# Substitutions in a nanobody designed against acylphosphatase

The target was acylphosphatase from Bacillaceae: MKTLHIIVNGRVQEVGFRFHAQMMASANDLTGWVKNREDGSVEIMAQGENKQLEDFLKDLKKGNRYAKVDDMSVKGELHSETFSEFKIVH

The starting nanobody, numbered sequentially along its chain, was: ELQLVESGGGLVQAGGSLTVSCAASGFTLSNYKMHWSRQAPGKERELVATIKPDGSTYYADTVKGRFTISRDNAKNTLYLQMNSLKPEDTAMYYCARLGKSGTSTFYWGQGTQVTVSG

Predicted starting complex, target first:
């Protein structure tokens, strides 16, 4: 089980992207959270198994009907709390 | 062909109760993670409740203690029992089935409107 810290840039706020991320995380059996940042990016903490995290990253890069992902920064977290669910936070 | 049809929405007074249903066809509902989500006017869609194949459930904090997700496997139908309704619960309610990882396809119904008046 690993934890990734992800920053998503693009047309990703107010286009349903956080809900898309939550549904994709659920489909991949991941926990963590997603929130909007003040700079217009979306910040994600995702926790789970390597294969499922890889598939989640692919799902995020695809975007959705209205969201367009321009860039993603992905970093591993060495020490993180255990999450029981995947929440949209503010 | 896969279909999800929500029903049971309507107008209800604050403090009241309502059950919405989602009839599934083309697949066995109990084999999949199933979700209720909602979208109020001017707001983003939010997850409300999840039921997993093993029967375990999950609820958004905004509805925990008031809403119950359940299913009737014989009728292949998903339910959301909503108690102690508030005006803030006014929304279009959708059921969804998640696809499997890597080949995921989301299936959504057309929604059912729930309106809570004071």
């Amino acid at each position: 089980m690993k934890t990734l810290h992800i920053i998503v840039n693009g047309r990703v706020q107010e286009v349903g992207f956080r809900f898309h991320a939550q549904m994709m995380a659920s489909a991949n059996d991941l926990t963590g959270w997603v929130k909007n940042r003040e700079d217009g990016s979306v910040e994600i903490m995702a926790q789970g198994e390597n294969k499922q995290l890889e598939d989640f990253l692919k799902d995020l890069k695809k975007g959705n009907r209205y969201a367009k992902v321009d860039d993603m920064s992905v970093k591993g977290e060495l020490h993180s709390e255990t999450f029981s669910e995947f929440k949209i936070v503010h | 062909e896969l279909q999800l049809v929500e029903s049971g929405g309507g107008l209800v007074q604050a403090g009241g109760s309502l059950t919405v249903s989602c009839a599934a066809s083309g697949f066995t509902l109990s084999n999949y993670k199933m979700h209720w989500s909602r979208q109020a006017p001017g707001k983003e869609r939010e997850l409300v409740a999840t039921i997993k194949p093993d029967g375990s459930t999950y609820y958004a904090d905004t509805v925990k203690g008031r809403f119950t997700i359940s299913r009737d496997n014989a009728k292949n139908t998903l339910y959301l029992q909503m108690n102690s309704l508030k005006p803030e619960d006014t929304a279009m309610y959708y059921c969804a089935r998640l696809g499997k990882s890597g080949t995921s396809t989301f299936y959504w119904g057309q929604g059912t409107q729930v309106t809570v008046s004071g």

All structures and binding effects described here were predicted by computation, and none was measured.

1. The first trial made Ser101Arg and Gly102Leu in the binder's CDR3 loop. Ser101 had hydrogen-bonded to target Asn28 and Asp55, while Gly102 had grazed Asp55. The modelled interface was essentially unchanged, and the starting sequence remained the working design. Arg101 lay near the like charge of target Lys51, Leu102 found no steady partner, and binder Tyr58 lost its hydrogen bond to target Glu85. The serine's bonds therefore seemed dispensable.

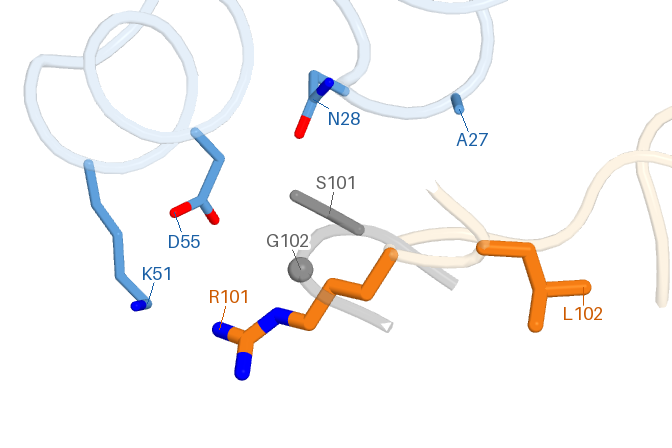
Ser101Arg and Gly102Leu, with old side chains in gray, new ones in orange and target Ala27, Asn28, Lys51 and Asp55 in blue. Only one of the repeated predictions is pictured each time, with dashes for its possible hydrogen bonds; a bond that most other predictions lack is treated as absent in the text.

2. His35Asn in CDR1 was paired with Leu98Met in CDR3. His35 had rested against target Met23 and hydrogen-bonded to Ser26, and Leu98 had covered both residues and Ala27. The modelled interface neither improved nor deteriorated appreciably. Asn35 scarcely reached Met23, and Met98 kept only Met23 and Ser26. At target Glu85, a salt bridge from binder Lys64 replaced the Tyr58 hydrogen bond, perhaps offsetting the losses.

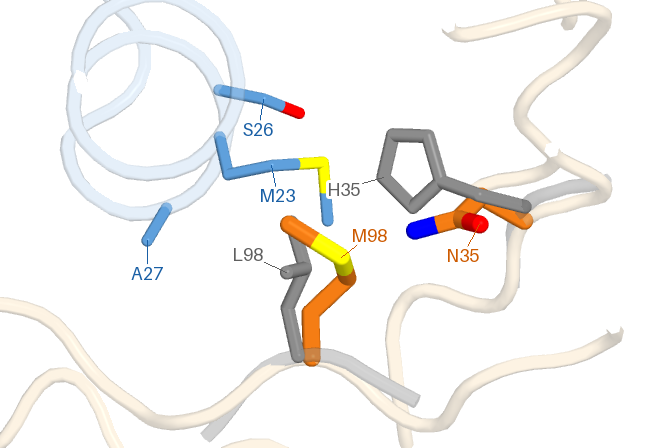
His35Asn and Leu98Met beside target Met23, Ser26 and Ala27.

3. Ser101Gly and Gly102Glu replaced the serine bonded to target Asn28 and Asp55 and the glycine that brushed Asp55. The modelled interface held about level. Neither new residue engaged the target steadily, and binder Tyr58 again lost its hydrogen bond, further suggesting that these polar contacts contributed little.

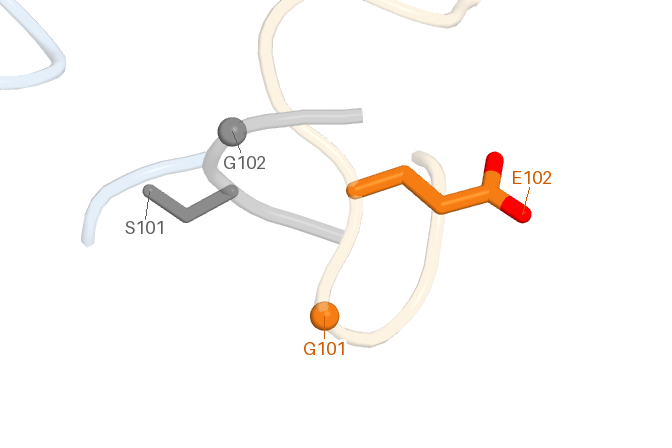
Ser101Gly and Gly102Glu, with the old binder laid onto the new pose.

4. Leu29Phe in CDR1 accompanied Gly99Tyr in CDR3. Leu29 had made no lasting target contact, and Gly99 had only skimmed target Ala27. The modelled interface improved greatly, and both substitutions entered the working design. Neither ring held the target directly. Elsewhere, binder Leu47 gained packing against target Met23, while binder Thr50 and Lys100 gained hydrogen bonds to target Ser26 and Asn28, respectively. Binder Tyr58 released Glu85, and Leu98 left Met23. The benefit was probably indirect, arising through loop shape.

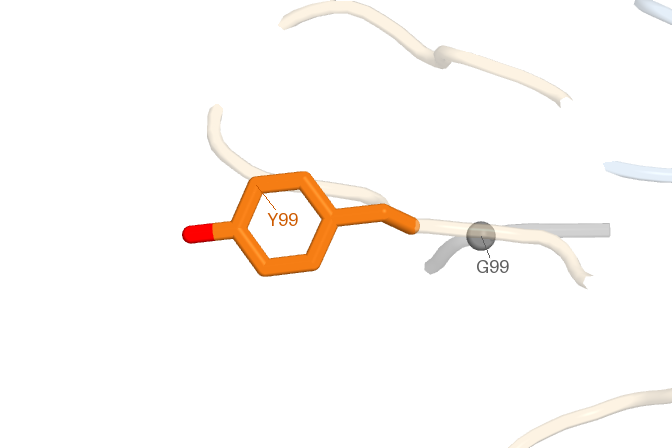
Gly99Tyr in the binder's CDR3.

5. Ser104Tyr changed a CDR3 serine that had nestled against target Met24 and hydrogen-bonded to Asp59 through both backbone and side chain. The modelled interface deteriorated sharply, and the substitution was dropped. The variant could not be placed reliably on the target. Tyrosine carries its hydroxyl at the end of a large ring, which probably could not fit where serine had.

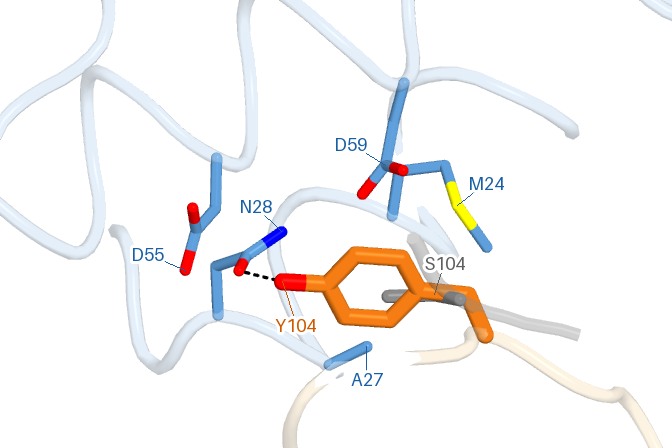
Ser104Tyr with target Met24, Ala27, Asn28, Asp55 and Asp59.

6. This trial combined Tyr59Lys in CDR2 with Phe106His in CDR3. Tyr59 had lightly touched target Glu85, whereas Phe106 had lain across target Met23, Met24 and Ala27. A large deterioration of the modelled interface followed, leaving no dependable binding geometry. Polar histidine plausibly suited this hydrophobic helix face poorly, although its effect could not be separated from that of the lysine.

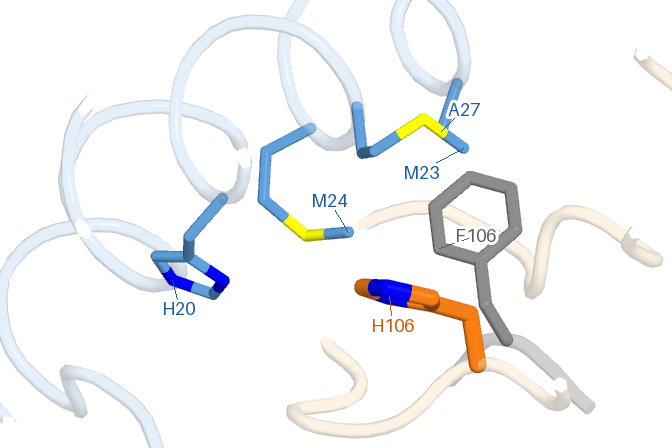
Phe106His with target His20, Met23, Met24 and Ala27.

7. Lys52Tyr and Lys100Arg altered two charged binder residues. Lys52 in CDR2 had formed a salt bridge with target Asp29, and Lys100 in CDR3 had formed one with Asp55 while hydrogen-bonding to Asn28. The modelled interface deteriorated severely, and the binder's placement became uncertain. Tyrosine could not supply the charge for Asp29, and arginine's broader tip may have fitted poorly. Either could have been responsible.

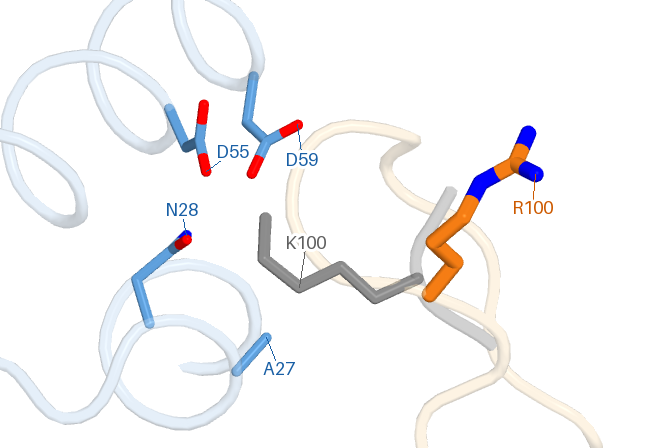
Lys100Arg with target Ala27, Asn28, Asp55 and Asp59.

8. Ser104Gly and Phe106Leu shortened two CDR3 residues, the first in contact with target Met24 and Asp59, the second with Met23, Met24 and Ala27. The modelled interface deteriorated greatly. Gly104 retained only the backbone bond to Asp59, and Leu106 no longer reached Ala27. The binder shifted, bringing its Tyr58 against target Glu85 but breaking hydrogen bonds from its Leu47, Thr50 and Asp61. One or both original side chains probably helped set the docking position.

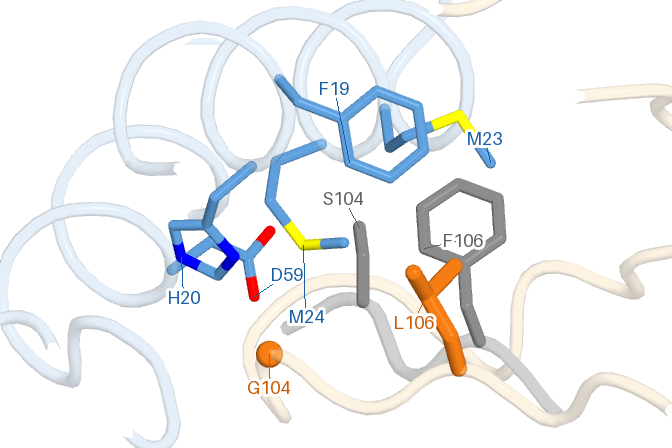
Ser104Gly and Phe106Leu near target Phe19, His20, Met23, Met24 and Asp59, with the old binder laid onto the new pose.

9. Thr50Tyr replaced the CDR2 threonine that had hydrogen-bonded to target Ser26. The result was a steep deterioration of the modelled interface. Tyr50 pressed against Ser26 without bonding to it, and binder Tyr58 gained packing on target Glu85. The added packing apparently could not substitute for a compact side chain with a well-placed hydroxyl.

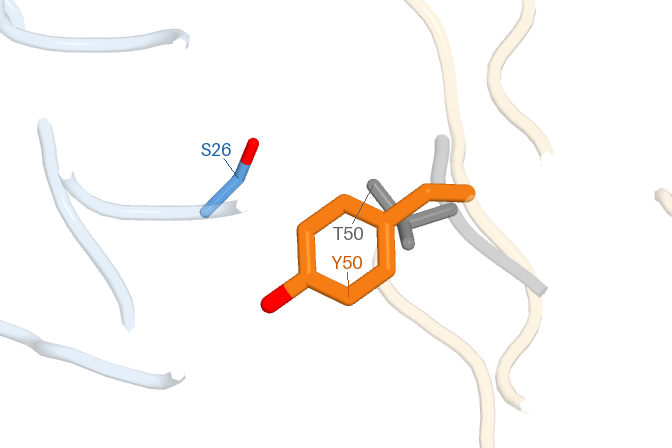
Thr50Tyr beside target Ser26.

10. Leu98Gln and Gly102Asn introduced amides into CDR3, where Leu98 had leaned on target Ala27 and Gly102 had grazed Asp55. The modelled interface deteriorated by a wide margin. Gln98 still met Ala27, and Asn102 had no stable partner. However, binder Lys100 lost its links to target Asn28 and Asp55, and binder Asp61 lost its packing on Glu85. The pair may have acted mainly by disturbing the loop around Lys100.

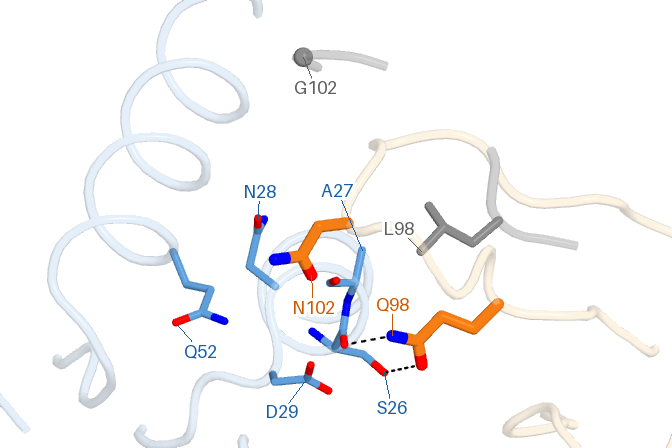
Leu98Gln and Gly102Asn with target Ser26, Ala27, Asn28, Asp29 and Gln52.

11. Tyr99Arg and Gly102Pro changed a CDR3 tyrosine without steady target contact and the glycine at the fringe of target Asp55. The modelled interface deteriorated. Neither new residue engaged the target. Binder Thr50 lost its bond to target Ser26, and Asp61 lost its backbone bond and packing at target Glu85, although binder Lys64 gained a salt bridge there. Removing the ring or constraining the backbone with proline may have altered how the binder sat.

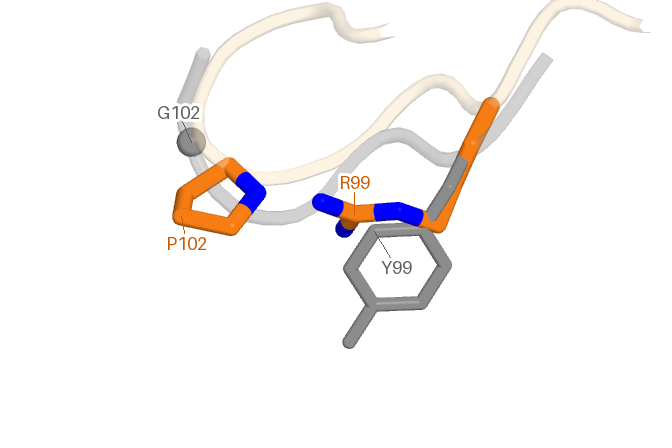
Tyr99Arg and Gly102Pro in the binder's CDR3.

12. Leu98Trp enlarged the binder side chain resting on target Ala27. With this substitution the modelled interface deteriorated. Trp98 kept the Ala27 contact and binder Thr103 gained packing on target Lys58, but binder Lys100 lost its hydrogen bond to target Asn28. That bond had also disappeared in trial 10, suggesting that position 98 mattered partly through its effect on the adjoining loop.

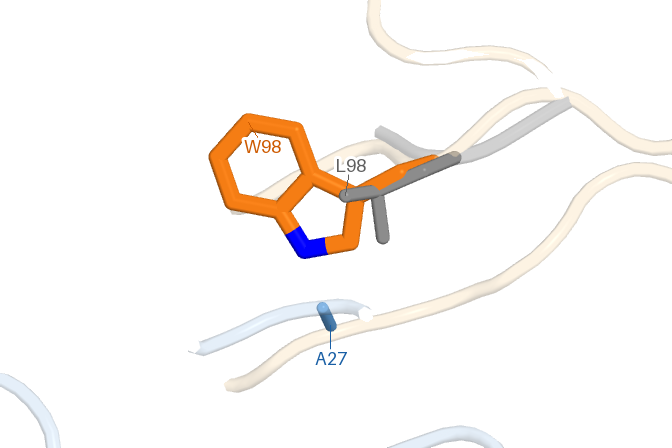
Leu98Trp beside target Ala27.

13. Tyr32Ser in CDR1 was combined with Ser101Gly in CDR3. Neither old residue contacted the target steadily in the working design. The modelled interface improved, and both substitutions were carried forward. The new residues also stayed clear of the target, while binder Tyr58 regained its hydrogen bond and packing at target Glu85 and binder Lys100 lost its salt bridge to Asp55. These contacts did not clearly explain the gain, and neither substitution was tested alone.

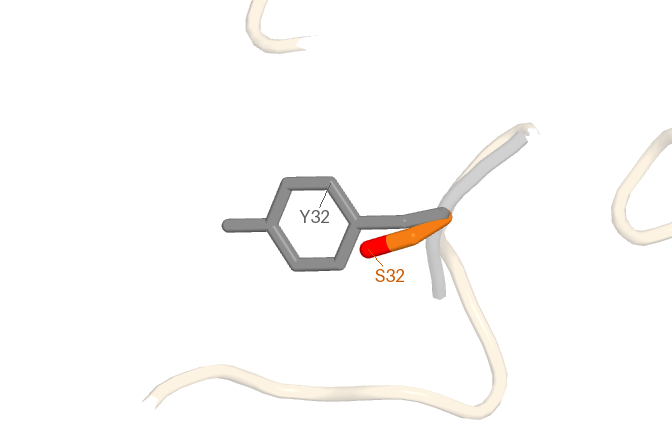
Tyr32Ser in the binder's CDR1.

14. Tyr58Lys replaced the CDR2 tyrosine that now lay against target Glu85 and hydrogen-bonded to it. The modelled interface improved, and the lysine joined the working design. Binder Lys58 made only a glancing contact with target Thr31. A positive charge may have suited the neighbourhood of target Glu85, which lay close to the binder's similarly acidic Asp61, but no salt bridge appeared to support this explanation.

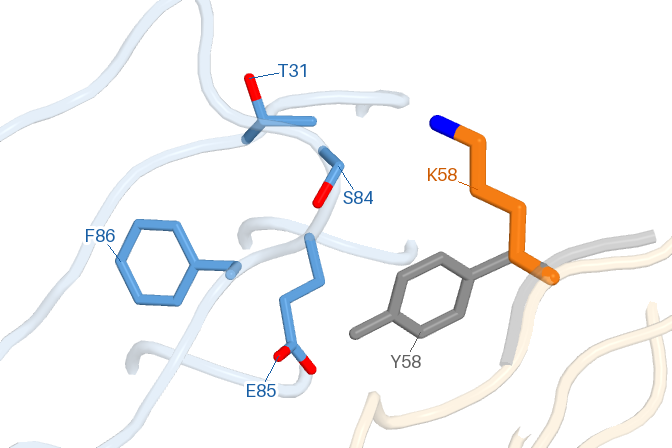
Tyr58Lys with target Thr31, Ser84, Glu85 and Phe86.

15. Lys58Leu and Thr103Met were made together. Binder Lys58 had brushed target Thr31, while Thr103 in CDR3 had packed against the target's Lys58 and Lys62 and hydrogen-bonded to the latter. The modelled interface deteriorated, so neither was kept. Leu58 just reached target Ser84, and Met103 preserved the packing without the hydrogen bond, although binder Thr50 regained its bond to target Ser26. Loss of the charge, the hydroxyl or both was the likely cost.

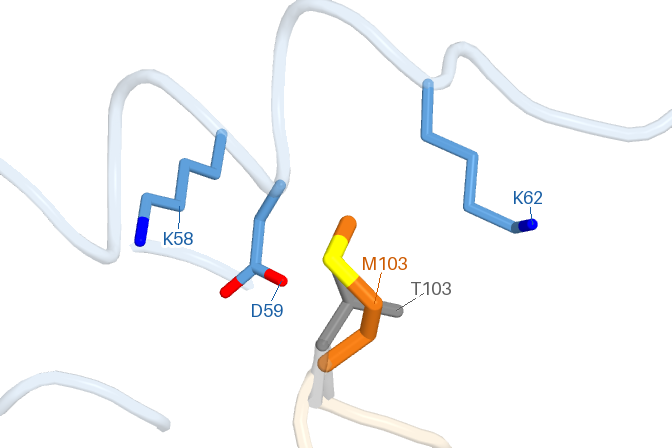
Thr103Met with target Lys58, Asp59 and Lys62.

16. Phe29Leu restored the original CDR1 residue, alongside Gly102Glu in CDR3. Neither position had been in steady contact with the target. The modelled interface stayed much the same, and the working design was retained. Leu29 made no lasting contact, and Glu102 only grazed target Lys58. This hinted that Tyr99 had mattered more than Phe29 in trial 4, though the accompanying glutamate prevented a clean comparison.

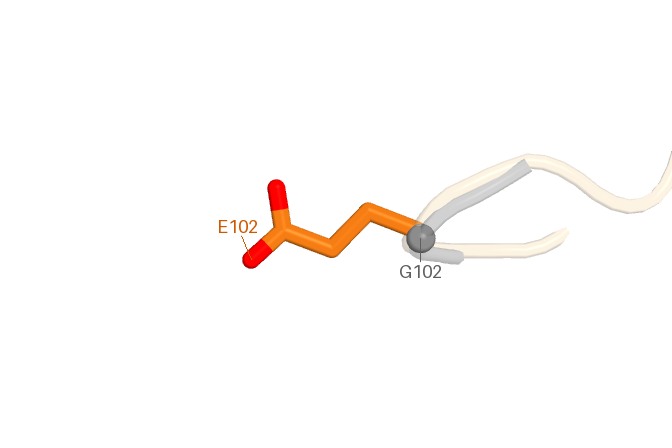
Gly102Glu in the binder's CDR3.

17. Tyr59Phe removed the hydroxyl from a CDR2 residue in marginal contact with target Glu85. No appreciable change in the modelled interface resulted, and the substitution was not adopted. Phe59 touched Glu85 just as lightly, so the hydroxyl appeared to contribute little.

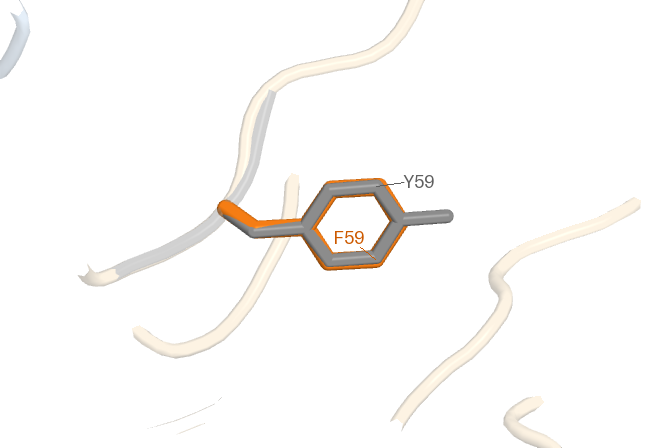
Tyr59Phe in the binder's CDR2.

The best design overall was that of trial 14, carrying Leu29Phe, Tyr32Ser, Tyr58Lys, Gly99Tyr and Ser101Gly. Its interface was confidently modelled and greatly improved over the start. Its sequence was: ELQLVESGGGLVQAGGSLTVSCAASGFTFSNSKMHWSRQAPGKERELVATIKPDGSTKYADTVKGRFTISRDNAKNTLYLQMNSLKPEDTAMYYCARLYKGGTSTFYWGQGTQVTVSG

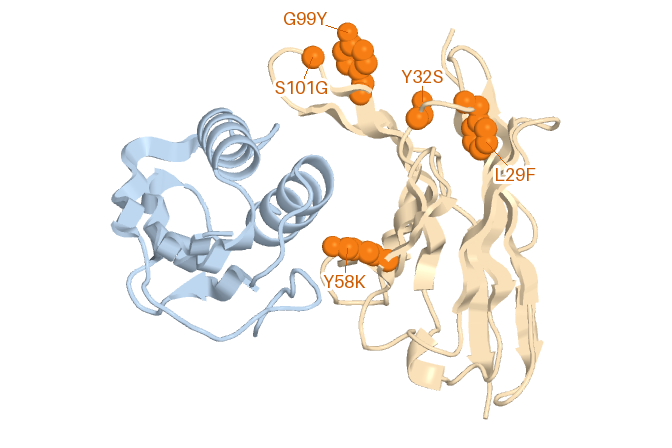
The final complex, with the target in pale blue, the binder in pale orange and side chains that differ from the start as orange spheres.

The predictions favored a binder that covered the target's helical patch of Phe19, Met23, Met24 and Ala27 with hydrophobic side chains, here Leu47, Leu98, Phe106 and Trp108, assisted by His35, Ser37 and Arg45. Complementary charges bordered this patch: binder Lys33 and Lys52 paired with target Asp29, and binder Glu44 with target Arg18. In CDR3, the small hydroxyl residues Thr103 and Ser104 bonded to target Lys62 and Asp59, respectively, and Lys100 to target Asn28. Lysine was preferred to tyrosine at binder position 58.

The predictions disfavored large aromatic replacements at binder positions 50, 98 and 104. They also went against paired substitutions that removed Phe106, Tyr99 or Thr103, made positions 98 and 102 both polar amides, or replaced Lys52 and Lys100 together. Positions 101 and 102 tolerated several other residues. Every retained substitution had little or no direct target contact, so the favored course was to preserve the central contacts and vary the loop residues around them.